# Reading a nanobody interface through single substitutions

The target is an XRE family transcriptional regulator from Alphaproteobacteria, possibly a single domain of it: MAKLAVTASGGNVFADLGLADAEGQHVKAGLVSKLAEVIADRGLSQTAAAKLTGISQPDLSKVLRGRFRDFSEARLMRALAALDSEVEITVRHDGREIGDPIRVRASA

The starting binder is a nanobody of 116 residues: QVQLQESGGGLVQPGGSLRLSCAASGDIGSIIIAGWYRQSPGKQRELVATIFIEDGISHVYSVKGRFTISRENAKNAWYLQMNSLKPEDTGVYYCHAITDSFRESWGQGTQVTVSS

A model of the two together, with the target as the first chain:
């Protein structure tokens, strides 16, 4: 973690420290890695992947290069679902799974 | 095309360390995502770690705090440093790359066995 000068002027200490959304970006990176794997496994061209996911070809190129700050986790999960991947969310409490997995569908 | 070859696997006691290496050859300039996957006996292959080559930012999954991924500046090799190894880390480890044409390459895999 890089040290940053902290100021009170903006009122958002986390933005000043560069910590904002770090965990969200980590989750997105995992989803993008899976997305890249699925596209490659299916042998999709960049154009075909764009049509199926609904993400423009320039945006897909950016996303796969790690530029996904402006993409939501939900959009990335829907892109995976649009490629016929099953995306499930599991919640654990005290080490135990709670209920059935929550499934993400392409057409929310 | 990109070719990948792993090395550094082996047998290690719990609590020990290993460093896996992936050597890349061919069209290595086309690589945009580099990473490691593993497959434990009876389980599906899972993502362990990735680096997005352009920004150099790395991410490690499922083994929080015990593994680190790094790469050479020339993009021809990347590494998985595995510390505090546990029996559940046993499996075949594959290096993996995605190119700018959205194609993937896999190594042949290197066995890691953690047992006393």
């Amino acid at each position: 973690m890089a040290k940053l000068a902290v100021t009170a002027s903006g009122g958002n200490v986390f933005a000043d420290l560069g910590l904002a959304d770090a965990e969200g970006q980590h989750v997105k990176a995992g989803l993008v890695s899976k997305l890249a794997e699925v596209i490659a496994d299916r042998g999709l061209s960049q154009t075909a992947a764009a049509k199926l996911t609904g993400i423009s070809q320039p945006d897909l190129s950016k996303v796969l290069r790690g530029r996904f700050r402006d993409f939501s986790e939900a959009r990335l999960m829907r892109a995976l679902a649009a490629l016929d991947s099953e995306v499930e969310i599991t919640v654990r409490h005290d080490g135990r799974e709670i209920g059935d997995p929550i499934r993400v569908r392409a057409s929310a | 095309q990109v070719q990948l070859q792993e090395s550094g696997g082996g047998l290690v006691q719990p609590g020990g360390s290993l460093r896996l290496s992936c050597a890349a050859s061919g069209d290595i300039g086309s690589i945009i995502i580099a990473g490691w996957y593993r497959q434990s006996p009876g389980k599906q292959r899972e993502l362990v770690a990735t680096i997005f080559i352009e920004d150099g930012i790395s991410h490690v999954y499922s083994v929080k705090g015990r593994f680190t991924i790094s790469r050479e500046n020339a993009k021809n090799a990347w590494y998985l440093q595995m510390n505090s190894l546990k029996p559940e880390d046993t499996g075949v480890y594959y290096c993996h790359a995605i190119t700018d044409s959205f194609r993937e390459s896999w190594g042949q895999g290197t066995q890691v066995t953690v047992s006393s």

Numbering runs sequentially along each chain and follows no antibody scheme. The site comprises a helical stretch of the target from Q25 to A40, the region from G43 to Q46, and helical residues L60 to R65 with the loop that follows, G66 to F68. The binder meets it with all three CDR loops and part of its framework.

All structures and effects here come from a structural model, so they are plausible predictions that remain unverified. Each variant is compared with the working design, the best one so far, and a substitution is carried forward only if it improves on that design.

## 1. F to P at position 52

Binder F52, in CDR2, lies against target A29, V32, L64, R65, G66 and F68. The proline variant is predicted to bind far less strongly than the working design.

No reliable pose emerges. Proline probably cannot cover the broad surface that an aromatic ring spans, and it also restricts the backbone.

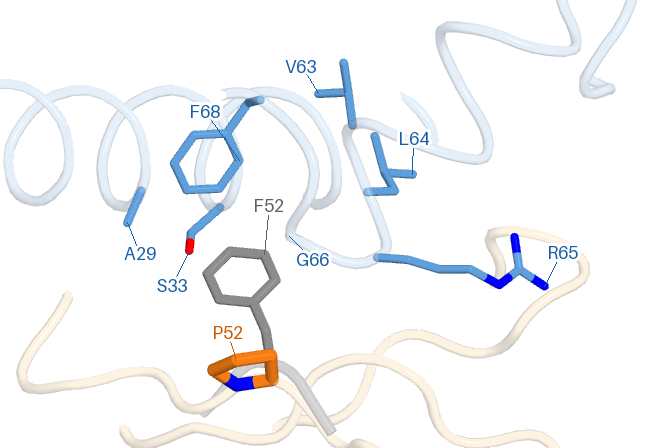
F to P at position 52, overlaid on the earlier pose near A29, L64 and F68, with the old side chain gray, the new one orange and target residues blue. These views use one predicted model apiece and draw its polar contacts as dashes; a bond that most other predictions lack is treated as absent in the text.

## 2. I to Y at position 98

Binder I98, in CDR3, rests on target A36. On a quick pass through the model, tyrosine seems to hurt binding badly.

The complex cannot be placed with confidence. A compact, branched side chain may suit this spot on the helix better than a long ring with a polar tip.

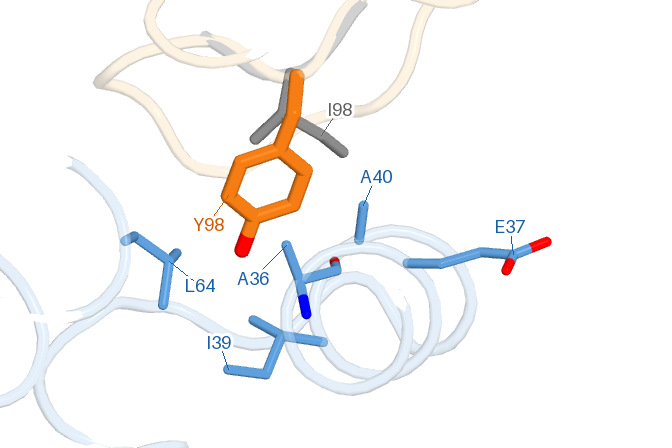
I to Y at position 98, overlaid on the earlier pose near target A36, I39 and A40.

## 3. D to S at position 100

Binder D100, in CDR3, has a backbone hydrogen bond to target Q46. If it becomes serine, the complex is expected to form much less readily.

The pose becomes uncertain. A backbone bond does not explain this, since serine has the same backbone atoms. Aspartate may help hold the loop in shape.

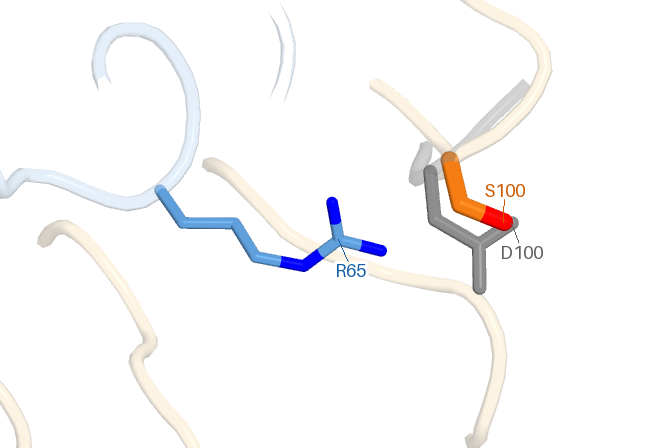
D to S at position 100, shown with target R65.

## 4. S to N at position 101

Binder S101, also in CDR3, only grazes target Q46. Assessed for binding, the asparagine variant is predicted to fall far below the working design.

The model settles on no dependable arrangement. So faint a contact says little about why, though the loop may need a small residue here.

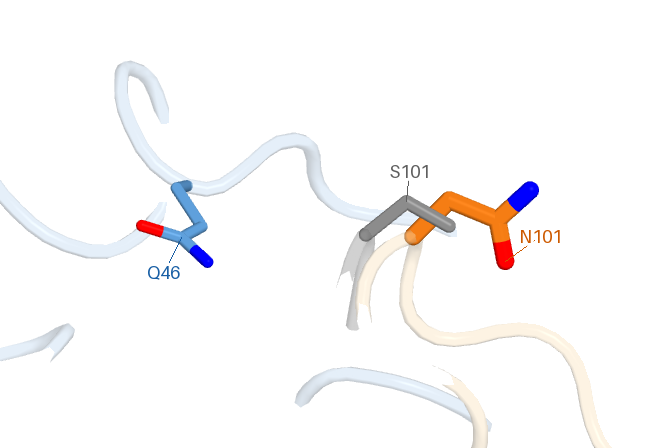
S to N at position 101, shown with target Q46.

## 5. I to P at position 98

This substitution returns to the binder isoleucine that sits against target A36. A first look at the prediction suggests that proline does heavy damage to binding.

No trustworthy pose remains. Proline removes the backbone NH and may distort the base of CDR3. Like tyrosine, it also lacks isoleucine's shape.

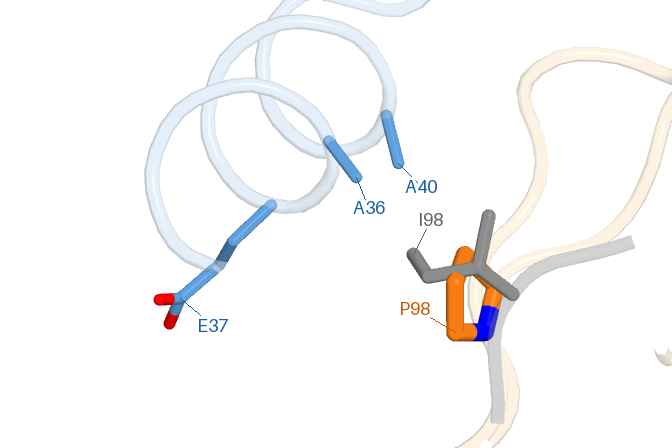
I to P at position 98, overlaid on the earlier pose near target A36, E37 and A40.

## 6. F to L at position 52

The binder's F52 ring bridges the target helix at A29 and V32 and the segment from L64 to F68. With leucine in its place, the modelled complex forms far less readily.

Its geometry is left unresolved. Leucine is hydrophobic and has none of proline's backbone restrictions, so the likely need at this position is a large, flat side chain.

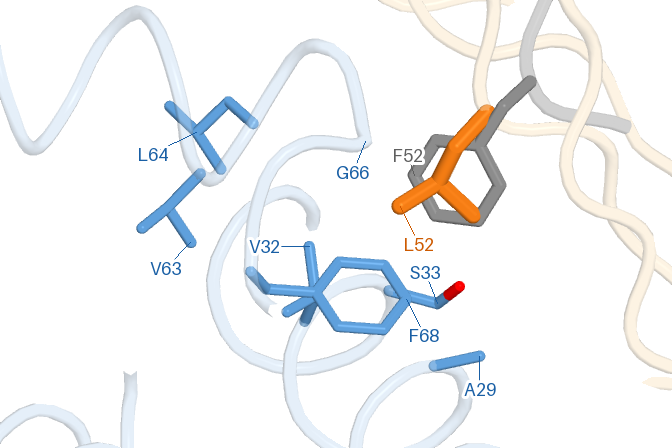
F to L at position 52, shown with target A29, V32, L64 and F68.

## 7. R to N at position 103

Binder R103, in CDR3, forms a hydrogen bond to the backbone of target L44. The asparagine variant is computed to bind much more weakly than the working design.

There is no convincing pose. Asparagine can donate hydrogen bonds too, but it probably lacks the reach to meet this target loop.

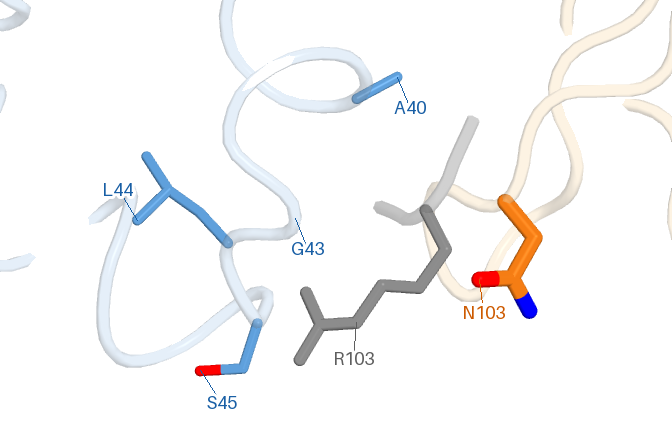
R to N at position 103, shown with target G43, L44 and S45.

## 8. I to Y at position 33

Binder I33, in CDR1, leans on target L64. In the model, tyrosine appears to hurt binding severely.

The binder finds no clear placement. Binder I32, F52 and F102 also gather around L64, so a larger ring may crowd them.

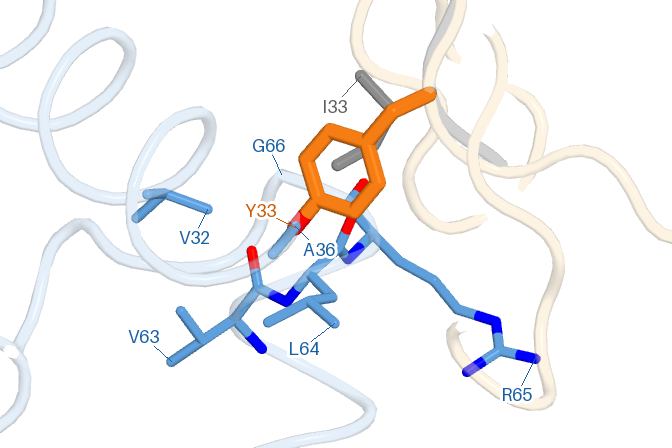
I to Y at position 33, overlaid on the earlier pose near target V32, A36 and L64.

## 9. D to E at position 100

Binder D100 holds target Q46 through a backbone hydrogen bond, and glutamate keeps its charge while adding a methylene group. After this change, the complex is predicted to form much less readily.

The pose is again unreliable. Negative charge alone seems insufficient. Together with serine, this points to aspartate's particular geometry, although the contacts cannot confirm it.

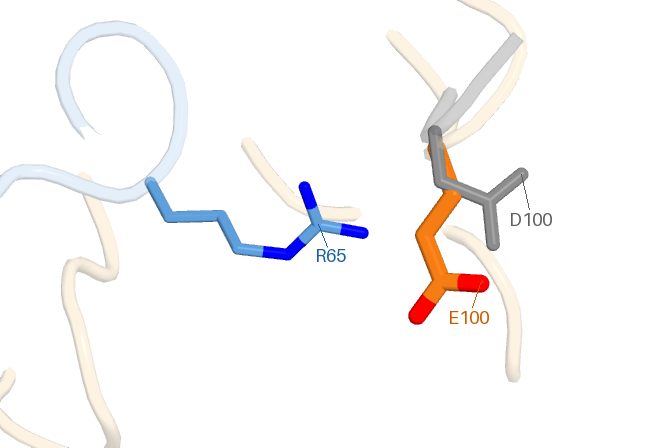
D to E at position 100, overlaid on the earlier pose with target R65.

## 10. F to Y at position 102

Binder F102, in CDR3, nestles among target I39, Q46, L60 and L64. When binding is assessed, the tyrosine variant comes out far weaker than the working design in the prediction.

No well-defined complex results. Tyrosine adds only a hydroxyl, which may lack room or a hydrogen-bond partner in this largely nonpolar pocket.

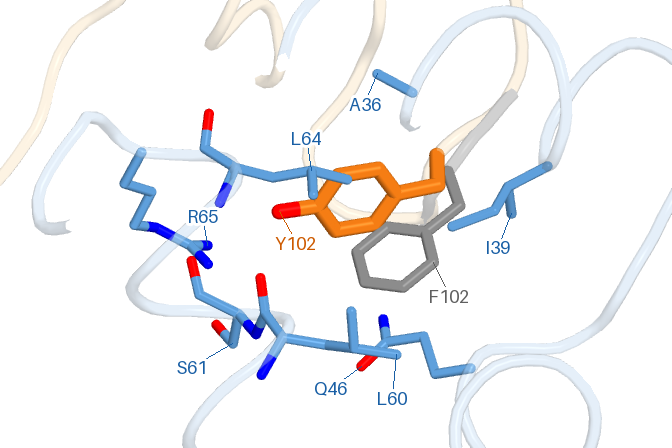
F to Y at position 102, overlaid on the earlier pose near target I39, Q46, L60 and L64.

## 11. I to L at position 98

Here binder I98, the partner of target A36, is exchanged for its isomer. On a quick reading, leucine seems very harmful to predicted binding.

The model offers no firm pose. Size and hydrophobicity are essentially unchanged, so the results at this position suggest that isoleucine's branching next to the backbone matters.

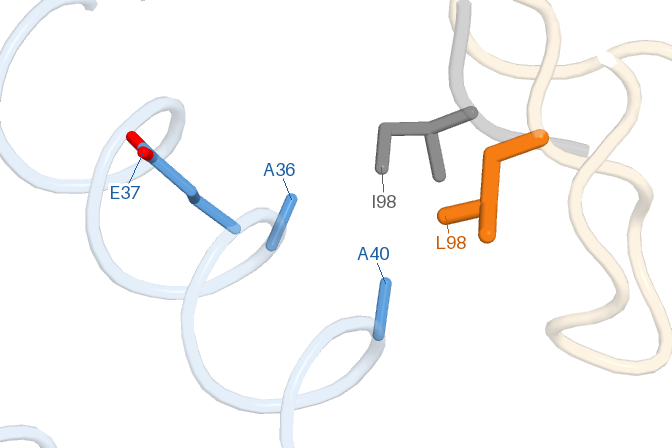
I to L at position 98, shown with target A36, E37 and A40.

## 12. F to L at position 102

Binder F102 occupies the pocket lined by target I39, Q46, L60 and L64. If it becomes leucine, the complex is expected to form less readily.

L102 keeps I39, Q46 and L64 but loses L60, and the pose shifts. Binder F52 trades target L64 for S33, binder H59 gives up its hydrogen bond and packing with H26 and meets G66, and binder E54 settles against R67.

Leucine probably underfills the pocket, though it is tolerated better than tyrosine's hydroxyl. The starting sequence is still the working design.

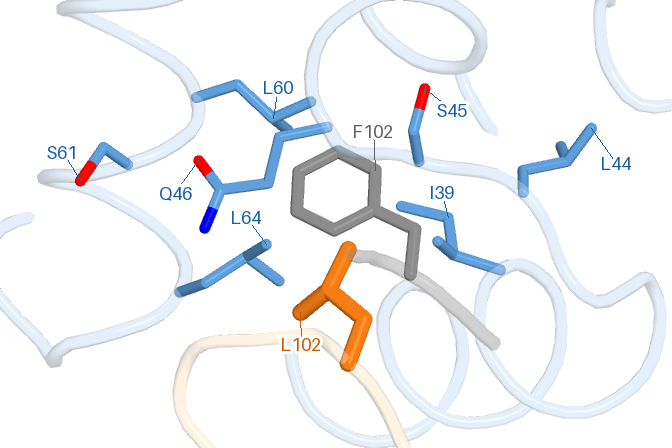
F to L at position 102, shown with target I39, Q46, L60 and L64.

## 13. D to V at position 55

Binder D55, in CDR2, makes only glancing contact with target G66. The valine variant is predicted to bind more strongly than the working design.

V55 packs against target G66 and R67, and binder E54 gains a salt bridge to R65. A small nonpolar side chain can likely lie against this loop without the cost of stripping water from a carboxylate. V55 enters the working design.

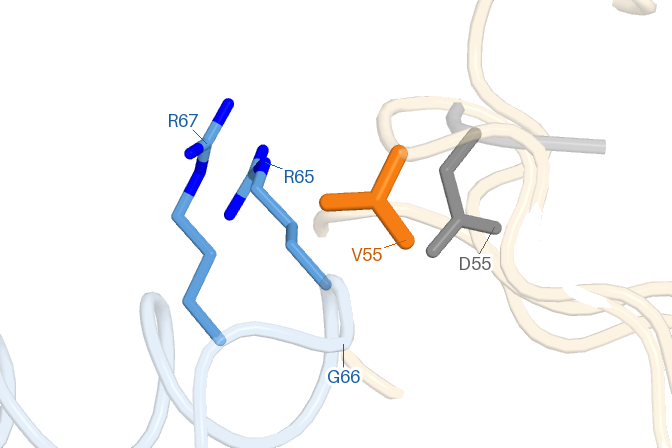
D to V at position 55, shown with target R65, G66 and R67.

## 14. T to N at position 50

Binder T50, in CDR2, just brushes target S33. A quick pass over the modelled variant suggests that asparagine helps binding.

N50 forms a hydrogen bond to S33, probably because its amide reaches farther than threonine's hydroxyl. Binder Y61 gains packing with target A29 but loses its hydrogen bonds to the backbone of H26 and G30, so the improvement involves a trade. N50 is kept alongside V55.

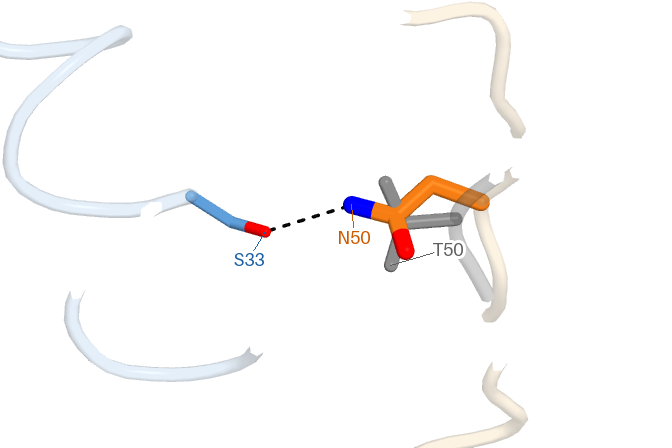
T to N at position 50, shown with target S33.

## 15. D to L at position 100

In the updated working design, binder D100 retains its backbone hydrogen bond to target Q46. With leucine here, the computed complex forms far less readily.

No credible pose is found. Leucine resembles aspartate in outline but is nonpolar. With serine and glutamate also disfavored, the position may need a short carboxylate, for reasons the contacts do not reveal. D100 stays.

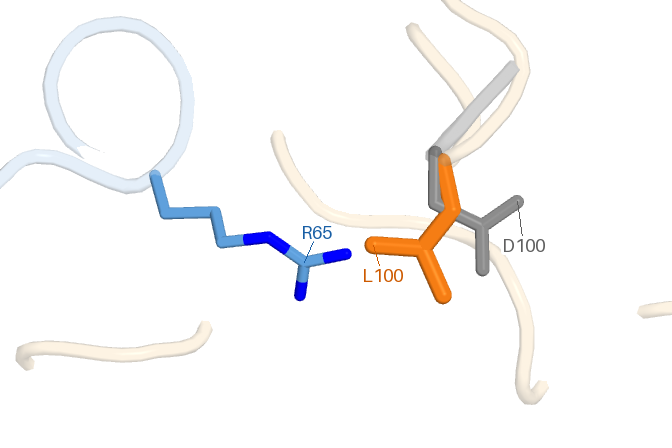
D to L at position 100, overlaid on the earlier pose with target R65.

## 16. E to S at position 104

Binder E104, in CDR3, packs against target A40 and lies close to the like charge of target D41. The serine variant is predicted to bind more strongly than the working design.

S104 hardly contacts A40, but the acidic pairing is gone. Relief of repulsion probably outweighs the lost packing, and S104 is kept.

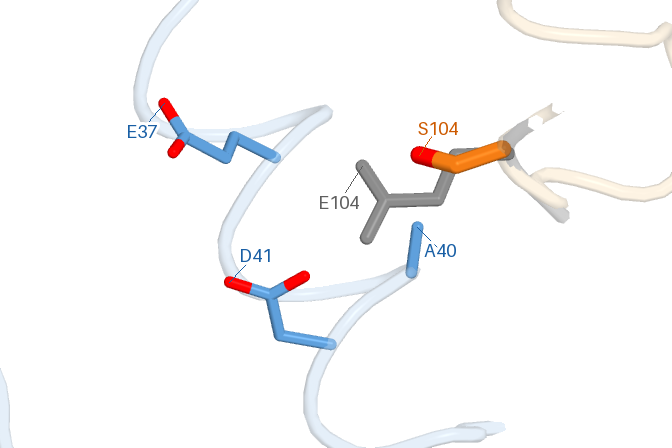
E to S at position 104, shown with target E37, A40 and D41.

## What this target wants from a binder

The best design combines N50, V55 and S104. It has a confidently modelled interface and is predicted to bind far better than the start: QVQLQESGGGLVQPGGSLRLSCAASGDIGSIIIAGWYRQSPGKQRELVANIFIEVGISHVYSVKGRFTISRENAKNAWYLQMNSLKPEDTGVYYCHAITDSFRSSWGQGTQVTVSS

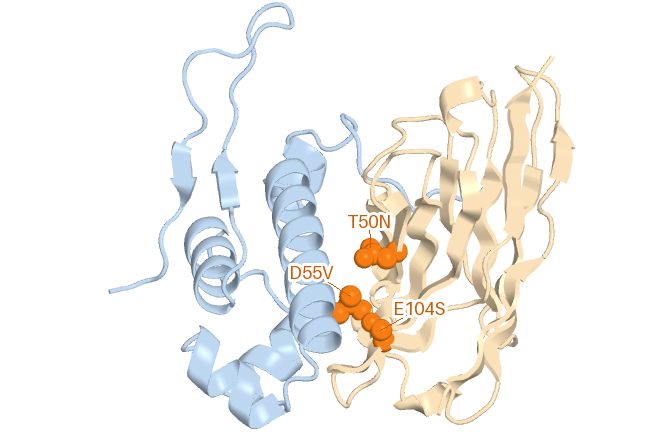
The whole final complex, with the target pale blue, the binder pale orange and the side chains that differ from the start as orange spheres.

The predictions favor phenylalanine at binder positions 52 and 102. F52 spans target A29, V32 and R65 to F68, while F102 fills the pocket around I39, L60 and L64. They also favor isoleucine at 98 against A36, and isoleucine over tyrosine at 33. CDR3 does best with aspartate at 100, a small serine at 101 and a long arginine at 103, which reaches the backbone of target G43 and L44.

Around this core, the model prefers an amide at binder position 50 for target S33, a small nonpolar residue at 55 for G66, and a small neutral one at 104 near D41. Binder I32 on target L64, Y37 on E37, E54 on R65 and R67, and H59 and Y61 around H26 complete the interface, though none was tested by substitution.

The predictions argue against an acid facing target D41, proline at binder position 52 or 98, and tyrosine at 33, 98 or 102. Even conservative exchanges fare poorly in the core, while the predicted gains come from improving weak or unfavorable contacts at its edges.